# Fitting a minibinder to a TetR-family regulator

The surface this binder covers is a mostly helical patch on a TetR C-terminal Firmicutes-type domain-containing transcriptional regulator from Virgibacillus dokdonensis. Leucine, valine, phenylalanine and isoleucine side chains form its hydrophobic middle, with charged and polar residues around the rim. The 94-residue minibinder starts with its second and third helices laid across it.

Target sequence: MIEELIQDVISNLIHSFRAPYHNKETFILEEMKASTIKIFDHVARFSEFYPTIIHHESIMPGFQTKLCNVIKELALKDLQGAEENHTINKDLQASYQSYALLGMIIEWVKSDFKYSTKYMAEQLIYILSCKPISKVYQTSFTTETEQA

Starting binder: DVRRLASRVARAQAAFEGADNLDDLEELLEEAVQAYREARREHDRAERRARRDDDDDDDEDEEEIEQYYRLIIAALPLIIKILVRIEEIEQRNQ

This is the structural model for those sequences.
């Protein structure tokens, strides 16, 4: 019963995530923002379910792991559609994004949904997209030679 | 239909308030899980129906989808509350 229930919940979540992705080739920031809003909206609409699961780990064993894996698979599909392949390992990027989303969901739930769904989605997108990546920032003044 | 399923969920929610023993909670759990699964099936059918009828205005399809989705939202937390209370009673007996 419990394992089947977990699978049913995960399947429902997958359907919620897929509805906005009819155009797979062009993921613009605005389209990703809409999909991310749907993820946080889903969590908010199940606001009595998620806190209970997080507080009572034994009720649905492995749910957080399964949720993270589903998010990773969805992110991986999005990255394959992006086509821009550099030195970034797509599997590692999808894994990073899935844990980031899960962590933000957990913290948001623990805060009793302090922020709006829109704000949560915007913050996640900004964090993942708006990195302060400049040129390699090296300070030779902090090299290992000073540790003696 | 939606009304019959909503009535089942509401009755289960009301019965949960007074359920204080494992036999009642386990029976209620089965009823709540059955209602959840039916709501999920009907929600999925409504979504498939809306996709096949691409000529429709989506307002009526979206309303049906939302009605069954609200039943999922109501039933799933009930199931979890039942499971928590079962666990609490079982721990008290150990």
């Amino acid at each position: 019963m419990i394992e089947e229930l977990i699978q049913d919940v995960i399947s429902n979540l997958i359907h919620s995530f897929r509805a906005p992705y009819h155009n797979k080739e062009t993921f613009i920031l605005e389209e990703m923002k809409a999909s991310t809003i749907k993820i946080f909206d889903h969590v908010a609409r199940f606001s009595e379910f998620y806190p209970t699961i997080i507080h009572h780990e034994s009720i649905m064993p492995g749910f957080q792991t399964k949720l993270c894996n589903v998010i990773k698979e969805l992110a991986l599909k999005d990255l394959q559609g992006a086509e821009e392949n550099h030195t970034i390992n797509k599997d590692l990027q999808a894994s990073y994004q899935s844990y980031a989303l899960l962590g933000m969901i957990i913290e948001w739930v623990k805060s009793d949904f302090k922020y709006s769904t829109k704000y949560m989605a915007e913050q996640l997108i900004y964090i993942l997209s708006c990195k302060p990546i400049s040129k390699v920032y090296q300070t030779s003044f902090t090299t290992e030679t000073e540790q003696a | 239909d939606v009304r019959r399923l909503a009535s089942r969920v509401a009755r289960a929610q009301a019965a949960f308030e007074g359920a204080d023993n494992l036999d009642d909670l386990e029976e209620l759990l089965e009823e709540a899980v059955q209602a959840y699964r039916e709501a999920r099936r009907e929600h999925d059918r409504a979504e498939r129906r809306a996709r096949r009828d691409d000529d429709d205005d989506d307002d009526e399809d979206e309303e049906e989808i939302e009605q069954y989705y609200r039943l999922i939202i109501a039933a799933l937390p009930l199931i979890i509350k039942i499971l928590v209370r079962i666990e609490e009673i079982e721990q008290r007996n150990q």

All structures and outcomes here are computed rather than measured, so read every binding effect as a prediction. Substitutions are always in the binder, and each variant is compared with the parent, the best design up to that point.

## 1. True or false: Ile72Val + Ile73Leu + Ile80Thr + Leu83Ile strengthens predicted binding?

False; predicted binding weakens, and the parent stays. These helix 3 positions all face the target: Ile72 and Ile73 meet its Phe46, Ile80 nestles among its Phe49, Thr52, Ile53, Ile59 and Met60, and Leu83 reaches its Ile2 and Ile59. Threonine's hydroxyl may suit such greasy surroundings poorly, but the variant has no reliable modelled placement, so there are no new contacts to test that idea.

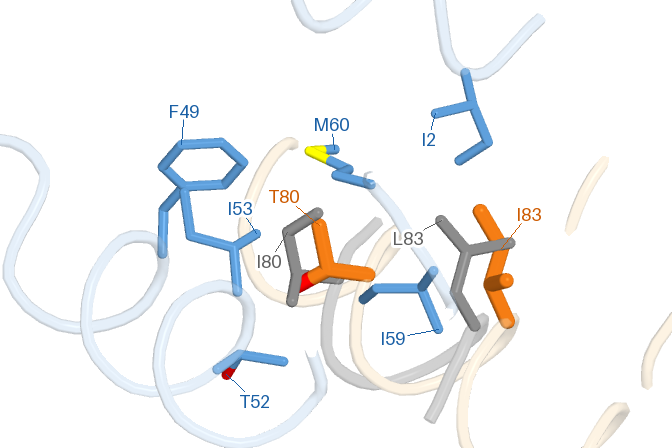
Ile80Thr and Leu83Ile near the target's Ile2, Phe49 and Ile59, with old side chains gray, new ones orange and target residues blue. Each close-up shows one of several predicted models, with close polar atoms joined by dashes; the discussion ignores those that don't recur across predictions.

## 2. What does Ile80Val do to predicted binding?

Improvement, and this becomes the parent. Valine keeps isoleucine's branched, nonpolar shape with one carbon fewer. It still touches the target's Phe49, Thr52 and Ile59 but lets go of Ile53 and Met60. Lost contacts do not explain a gain; perhaps the smaller side chain lets helix 3 sit more comfortably.

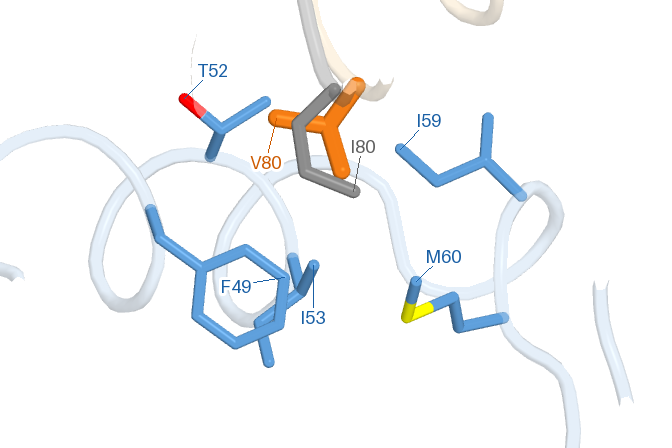
Ile80Val with the target's Phe49, Thr52, Ile53, Ile59 and Met60.

## 3. Does Arg37Met + Arg40Phe + Glu47Asp + Lys81Arg weaken or strengthen predicted binding?

Neither; it is about steady, so the parent remains. Helix 2 gives up its arginine salt bridges to the target's Glu4 and Asp8, and the binder shifts. Met37 now lies against the target's Asp8, Val9 and Asn12, and Phe40 against its Ser16. Arg81 pairs with the target's Glu48, while Asp47 makes no lasting contact. The new interactions may roughly repay the lost ones.

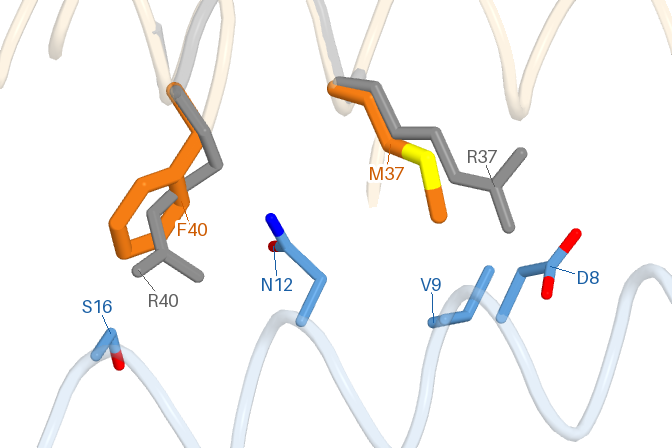
Arg37Met and Arg40Phe by the target's Asp8, Val9, Asn12 and Ser16, with the old binder overlaid on the new pose.

## 4. How would you characterise the predicted effect of Leu29Trp + Tyr69Thr + Ile73Met + Glu87Ser?

Strongly unfavourable: predicted binding suffers badly, and the variant is dropped. Trp29 and Met73 keep their predecessors' partners. However, Thr69 only grazes the target, whereas the tyrosine ring covered its Arg45 and Phe46, and Ser87 loses glutamate's hydrogen bond to its Ser58. The binder moves, and its Glu66 parts from the target's Arg45. Shortening side chains at both ends of helix 3 plausibly loosens it.

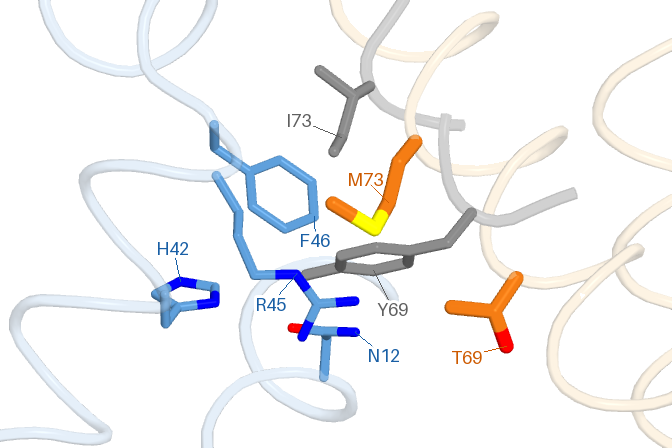
Ile73Met and Tyr69Thr with the target's Asn12, His42, Arg45 and Phe46.

## 5. Is Leu29Gly + Arg40Lys + Glu66Asn + Leu76Met expected to outperform the parent?

No, it underperforms in the prediction and is set aside. Lys40 preserves the positive charge and pairs with the target's Glu4 and Asp8. But Gly29 has no side chain to offer the target's Met1, and neutral Asn66 forfeits the salt bridge to its Arg45. Met76 trades the target's Val9 and Phe49 for Leu5, keeping Phe46. Any of these losses could contribute.

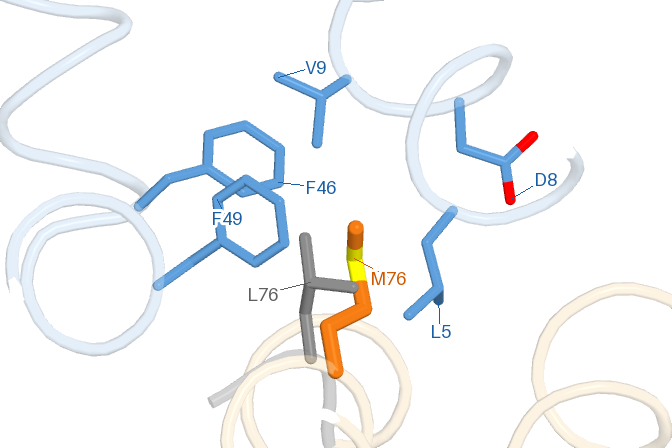
Leu76Met among the target's Leu5, Asp8, Val9, Phe46 and Phe49.

## 6. True or false: Tyr36Pro + Arg37Leu + Glu66Ser + Glu87His improves modelled binding?

False; modelled binding gets much weaker, and the parent stands. Tyr36 spanned the target's Leu5 and Asp8, while proline reaches only Leu5 and, lacking a backbone NH, tends to disrupt helices. Leu37 replaces the salt bridge to the target's Glu4 with nonpolar contact. Ser66 loses the target's Arg45, and His87 merely brushes its Ser58 and Ile59. With both helices affected and the pose shifted, no single cause stands out.

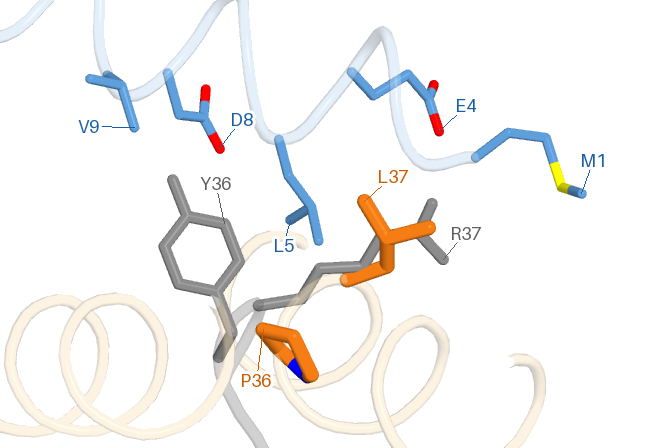
Arg37Leu and Tyr36Pro beside the target's Met1, Glu4, Leu5, Asp8 and Val9.

## 7. What verdict describes the predicted consequence of Gln34Ala + Arg70Ser + Ile73Val + Lys81Gln?

Improvement, and all four substitutions pass into the new parent. Arg70 had no steady partner and, in the starting model, put its positive charge near the target's Arg45. Serine hydrogen-bonds to that arginine instead. Val73 still meets the target's Arg45 and Phe46, and the binder's Val80 now reaches its Ile53 and Met60. Ala34 and Gln81 make no lasting contact. A better match around Arg45 is a reasonable explanation, though no substitution is tested alone.

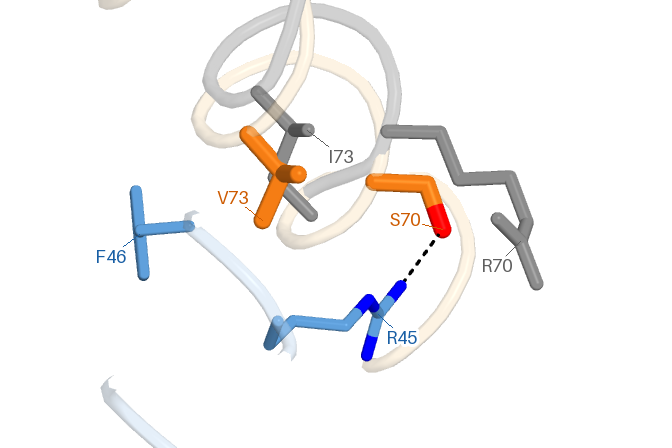
Ile73Val and Arg70Ser against the target's Arg45 and Phe46.

## 8. Is Glu30Asp + Ser70Leu + Val73Ile + Leu76Ile predicted to weaken or strengthen binding?

It weakens predicted binding sharply and is discarded. Leu70 cannot hydrogen-bond to the target's Arg45, and Ile73 also loses touch with that residue, retaining only Phe46. Ile76 holds the target's Val9 and Phe49 but releases Phe46, and Asp30 loses a faint contact with its Met1. The weakened hold on Arg45 may be the main cost.

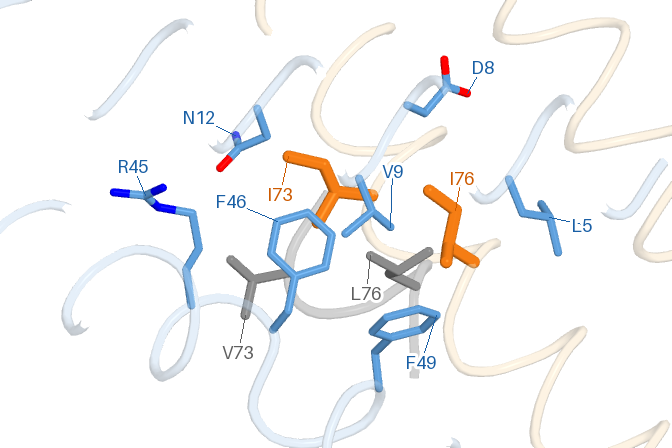
Leu76Ile and Val73Ile near the target's Val9, Arg45, Phe46 and Phe49.

## 9. What is the modelled effect of Arg37Ile + Ser70Tyr + Ile72Glu + Leu76Phe on binding?

Very unfavourable: modelled binding falls far below the parent's, which is kept. Glu72 gains a salt bridge to the target's Arg45, but at the expense of isoleucine's contact with its Phe46. Tyr70 loses serine's hydrogen bond, and Ile37 loses the charge pairing with the target's Glu4. Bulky Phe76 touches the target's Leu5, Phe46 and Phe49 in a shifted pose. One new salt bridge apparently cannot offset the rest.

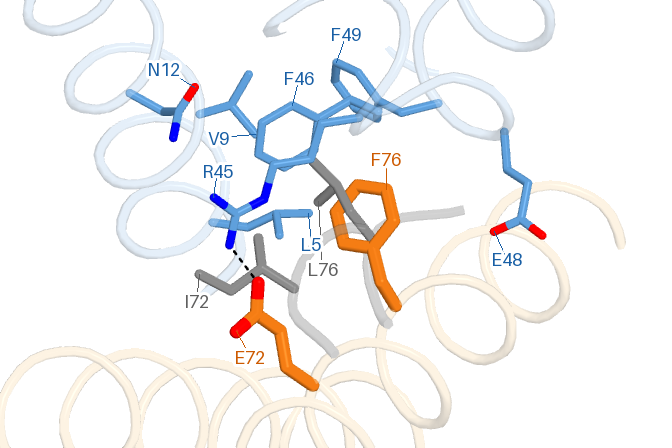
Leu76Phe and Ile72Glu with target residues including Leu5, Arg45, Phe46 and Phe49.

## 10. Does Val84Ala outperform the parent in predicted binding?

No, it underperforms by a wide margin and is not kept. Valine touches the target's His56 and Ile59, while alanine reaches only His56. The binder's Val80 also slips off the target's Met60, and its Arg40 loses a hydrogen bond to the backbone of the target's Asp8. In this parent, valine's extra methyl groups seem to help seat the binder.

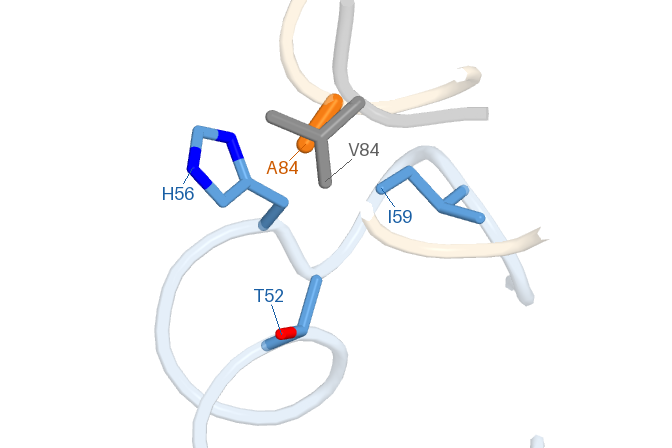
Val84Ala with the target's Thr52, His56 and Ile59.

## 11. True or false: Gln13Arg + Leu76Ile + Pro77Gly + Val84Ala strengthens computed binding?

True, computed binding improves, and this set makes the new parent. Arg13 brings helix 1 into play through a salt bridge with the target's Glu48. Gly77 only skims the target's Glu48 and Phe49, where proline rested against them. As before, Ile76 releases the target's Phe46 and Ala84 its Ile59. Elsewhere, the binder's Arg40 gains a salt bridge to the target's Glu4, and its Tyr69 a hydrogen bond to the target's Asn12.

Ala84 was costly alone and Ile76 belonged to a losing set, so context matters. The new charge pairs may compensate, or removing proline may let helix 3 settle differently.

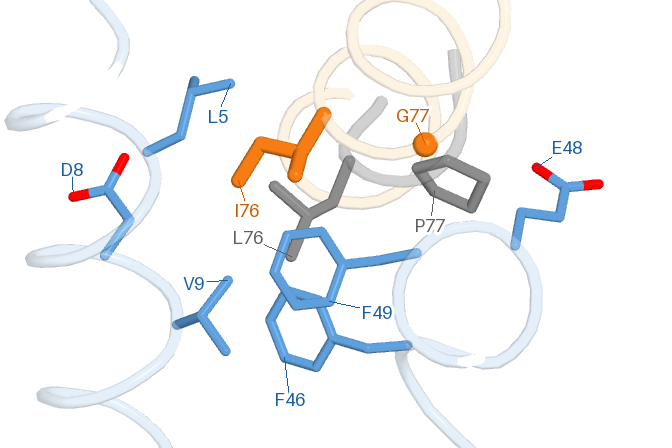
Leu76Ile and Pro77Gly near the target's Val9, Phe46, Glu48 and Phe49.

## 12. What happens to predicted binding with Arg40Gln + Val73Ala + Gly77Ile + Val80Ala?

Decline, a steep one, so the parent is retained. Gln40 swaps salt bridges with the target's Glu4 and Asp8 for a hydrogen bond to Asp8. Ala73 loses the target's Arg45, and Ala80 loses its Thr52 and Ile53, while the larger Ile77 presses against its Glu48. Valine appears in earlier gains at 73 and 80, but alanine may be too small to fill either site.

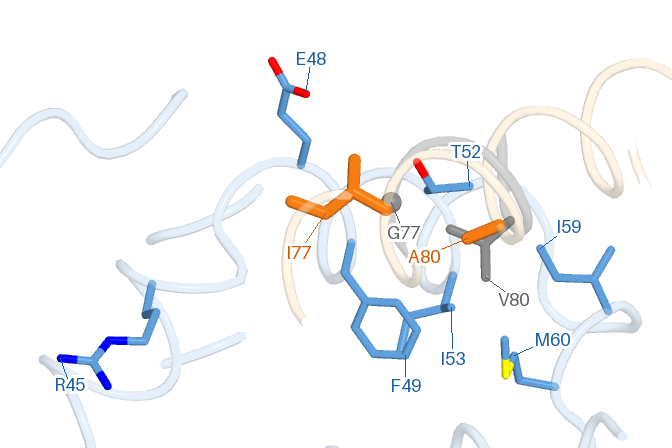
Val80Ala and Gly77Ile with target residues including Glu48, Phe49, Thr52 and Ile53.

## 13. Does Glu87Tyr weaken or strengthen modelled binding?

Neither; modelled binding holds about level, and Glu87 stays. The glutamate hydrogen-bonds to the target's His56 and Ser58, whereas tyrosine simply leans on Ser58. Those bonds may be worth little more than the ring's contact, as can happen at an edge where water competes for polar groups.

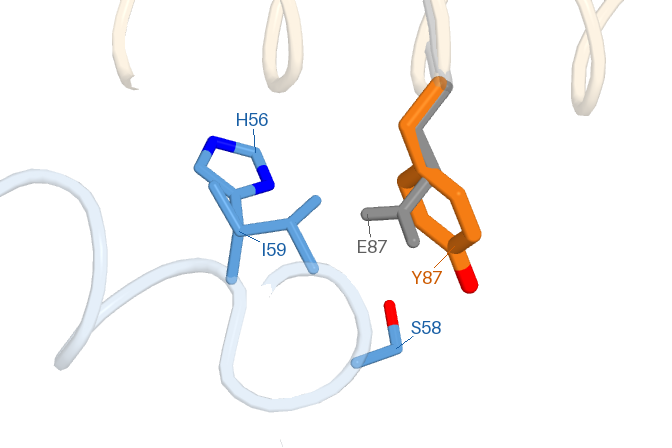
Glu87Tyr beside the target's His56, Ser58 and Ile59.

## 14. How does Tyr69Phe + Ala84Val + Glu87Gln + Glu88Asp affect predicted binding?

Neutrally: predicted binding is essentially unaltered, and the parent carries on. Phe69 lacks the hydroxyl that bonded to the target's Asn12 but adds contact with its Phe46. Val84 extends to the target's Thr52 and Ile59. Gln87 keeps the hydrogen bond to the target's Ser58, though it and the shorter Asp88 both lose His56. Extra packing seems to balance lost hydrogen bonds.

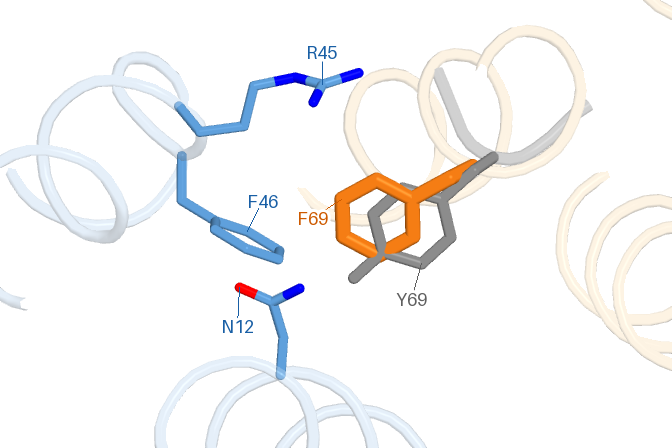
Tyr69Phe with the target's Asn12, Arg45 and Phe46.

## 15. Is Arg40Glu + Glu66Ile + Gly77Arg + Glu87Lys predicted to outperform the parent?

No, it is predicted to bind far worse and is rejected. The model finds no dependable pose, so only the old contacts can guide us. Glu40 would set a negative charge against the target's Glu4 and Asp8, and Ile66 cannot pair with its Arg45. Arg77 adds bulk near the target's Glu48 and Phe49, and Lys87 reverses the charge beside its His56 and Ser58. Mismatched charges are a likely contributor.

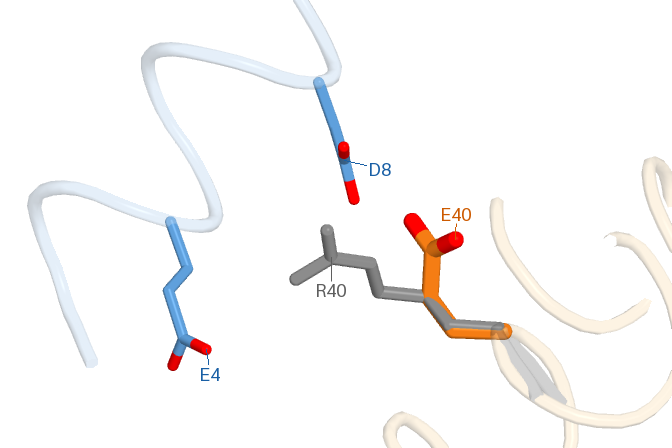
Arg40Glu near the target's Glu4 and Asp8, with the variant overlaid on the parent's pose.

## 16. True or false: Gln81Met strengthens predicted binding?

False; predicted binding is essentially unchanged, and Gln81 remains. In this parent, glutamine hydrogen-bonds to the backbone of the target's Glu48 and touches its Thr52. Methionine, similar in length but nonpolar, rests against Glu48 instead. The position appears to accept either chemistry.

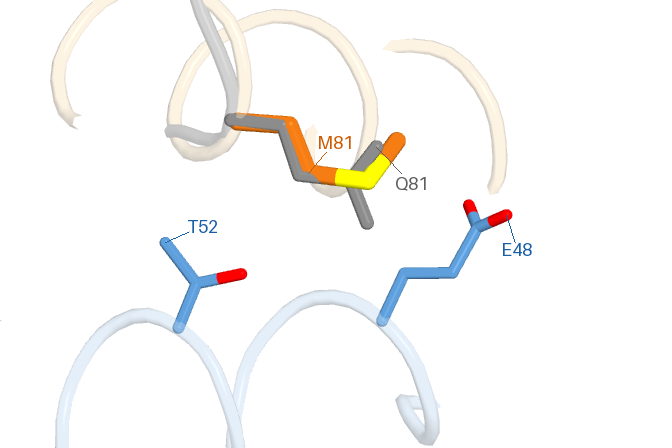
Gln81Met with the target's Glu48 and Thr52.

## What this target wants from a binder

The best design is variant 11, which carries Gln13Arg + Gln34Ala + Arg70Ser + Ile73Val + Leu76Ile + Pro77Gly + Ile80Val + Lys81Gln + Val84Ala. Its modelled interface is confident, and its predicted binding is far better than the starting binder's.

Final binder: DVRRLASRVARARAAFEGADNLDDLEELLEEAVAAYREARREHDRAERRARRDDDDDDDEDEEEIEQYYSLIVAAIGLIVQILARIEEIEQRNQ

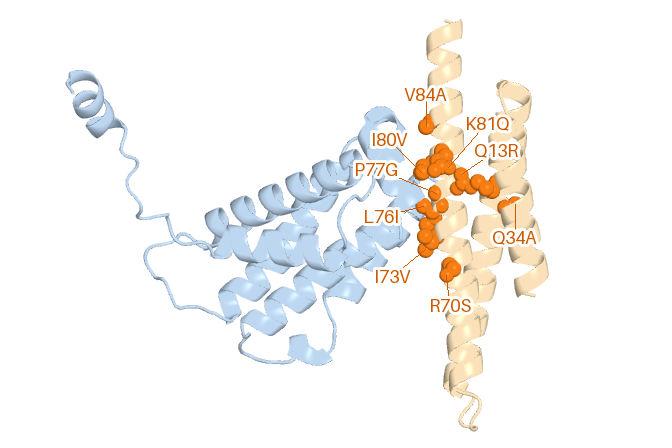
The final complex, with the target pale blue, the binder pale orange and side chains that differ from the start as orange spheres.

The predictions favour moderately sized, branched hydrophobic side chains along helix 3: Val73 against the target's Phe46, Ile76 against its Val9 and Phe49, and Val80 against its Phe49, Thr52 and Ile53. Only the valine at 80 is shown to help on its own. Aromatic rings at binder positions 36 and 69 flank this core, covering the target's Leu5 and Asp8 on one side and its Asn12 and Arg45 on the other.

Around the rim, the models favour complementary charges. The binder's Arg37 and Arg40 face the target's Glu4 and Asp8, although a hydrophobic pair breaks even in one shifted pose. Arg13 meets the target's Glu48, and Glu66 and the small, polar Ser70 meet its Arg45. Binder positions 81 and 87 allow some variety, while alanine at 84 depends on the accompanying substitutions.

The predictions argue against acid at binder position 40, proline at 36, bulky residues at 70 or 77, alanine at 73 or 80, and losing the acid at 66. These warnings come from combined substitutions, so each remains an inference.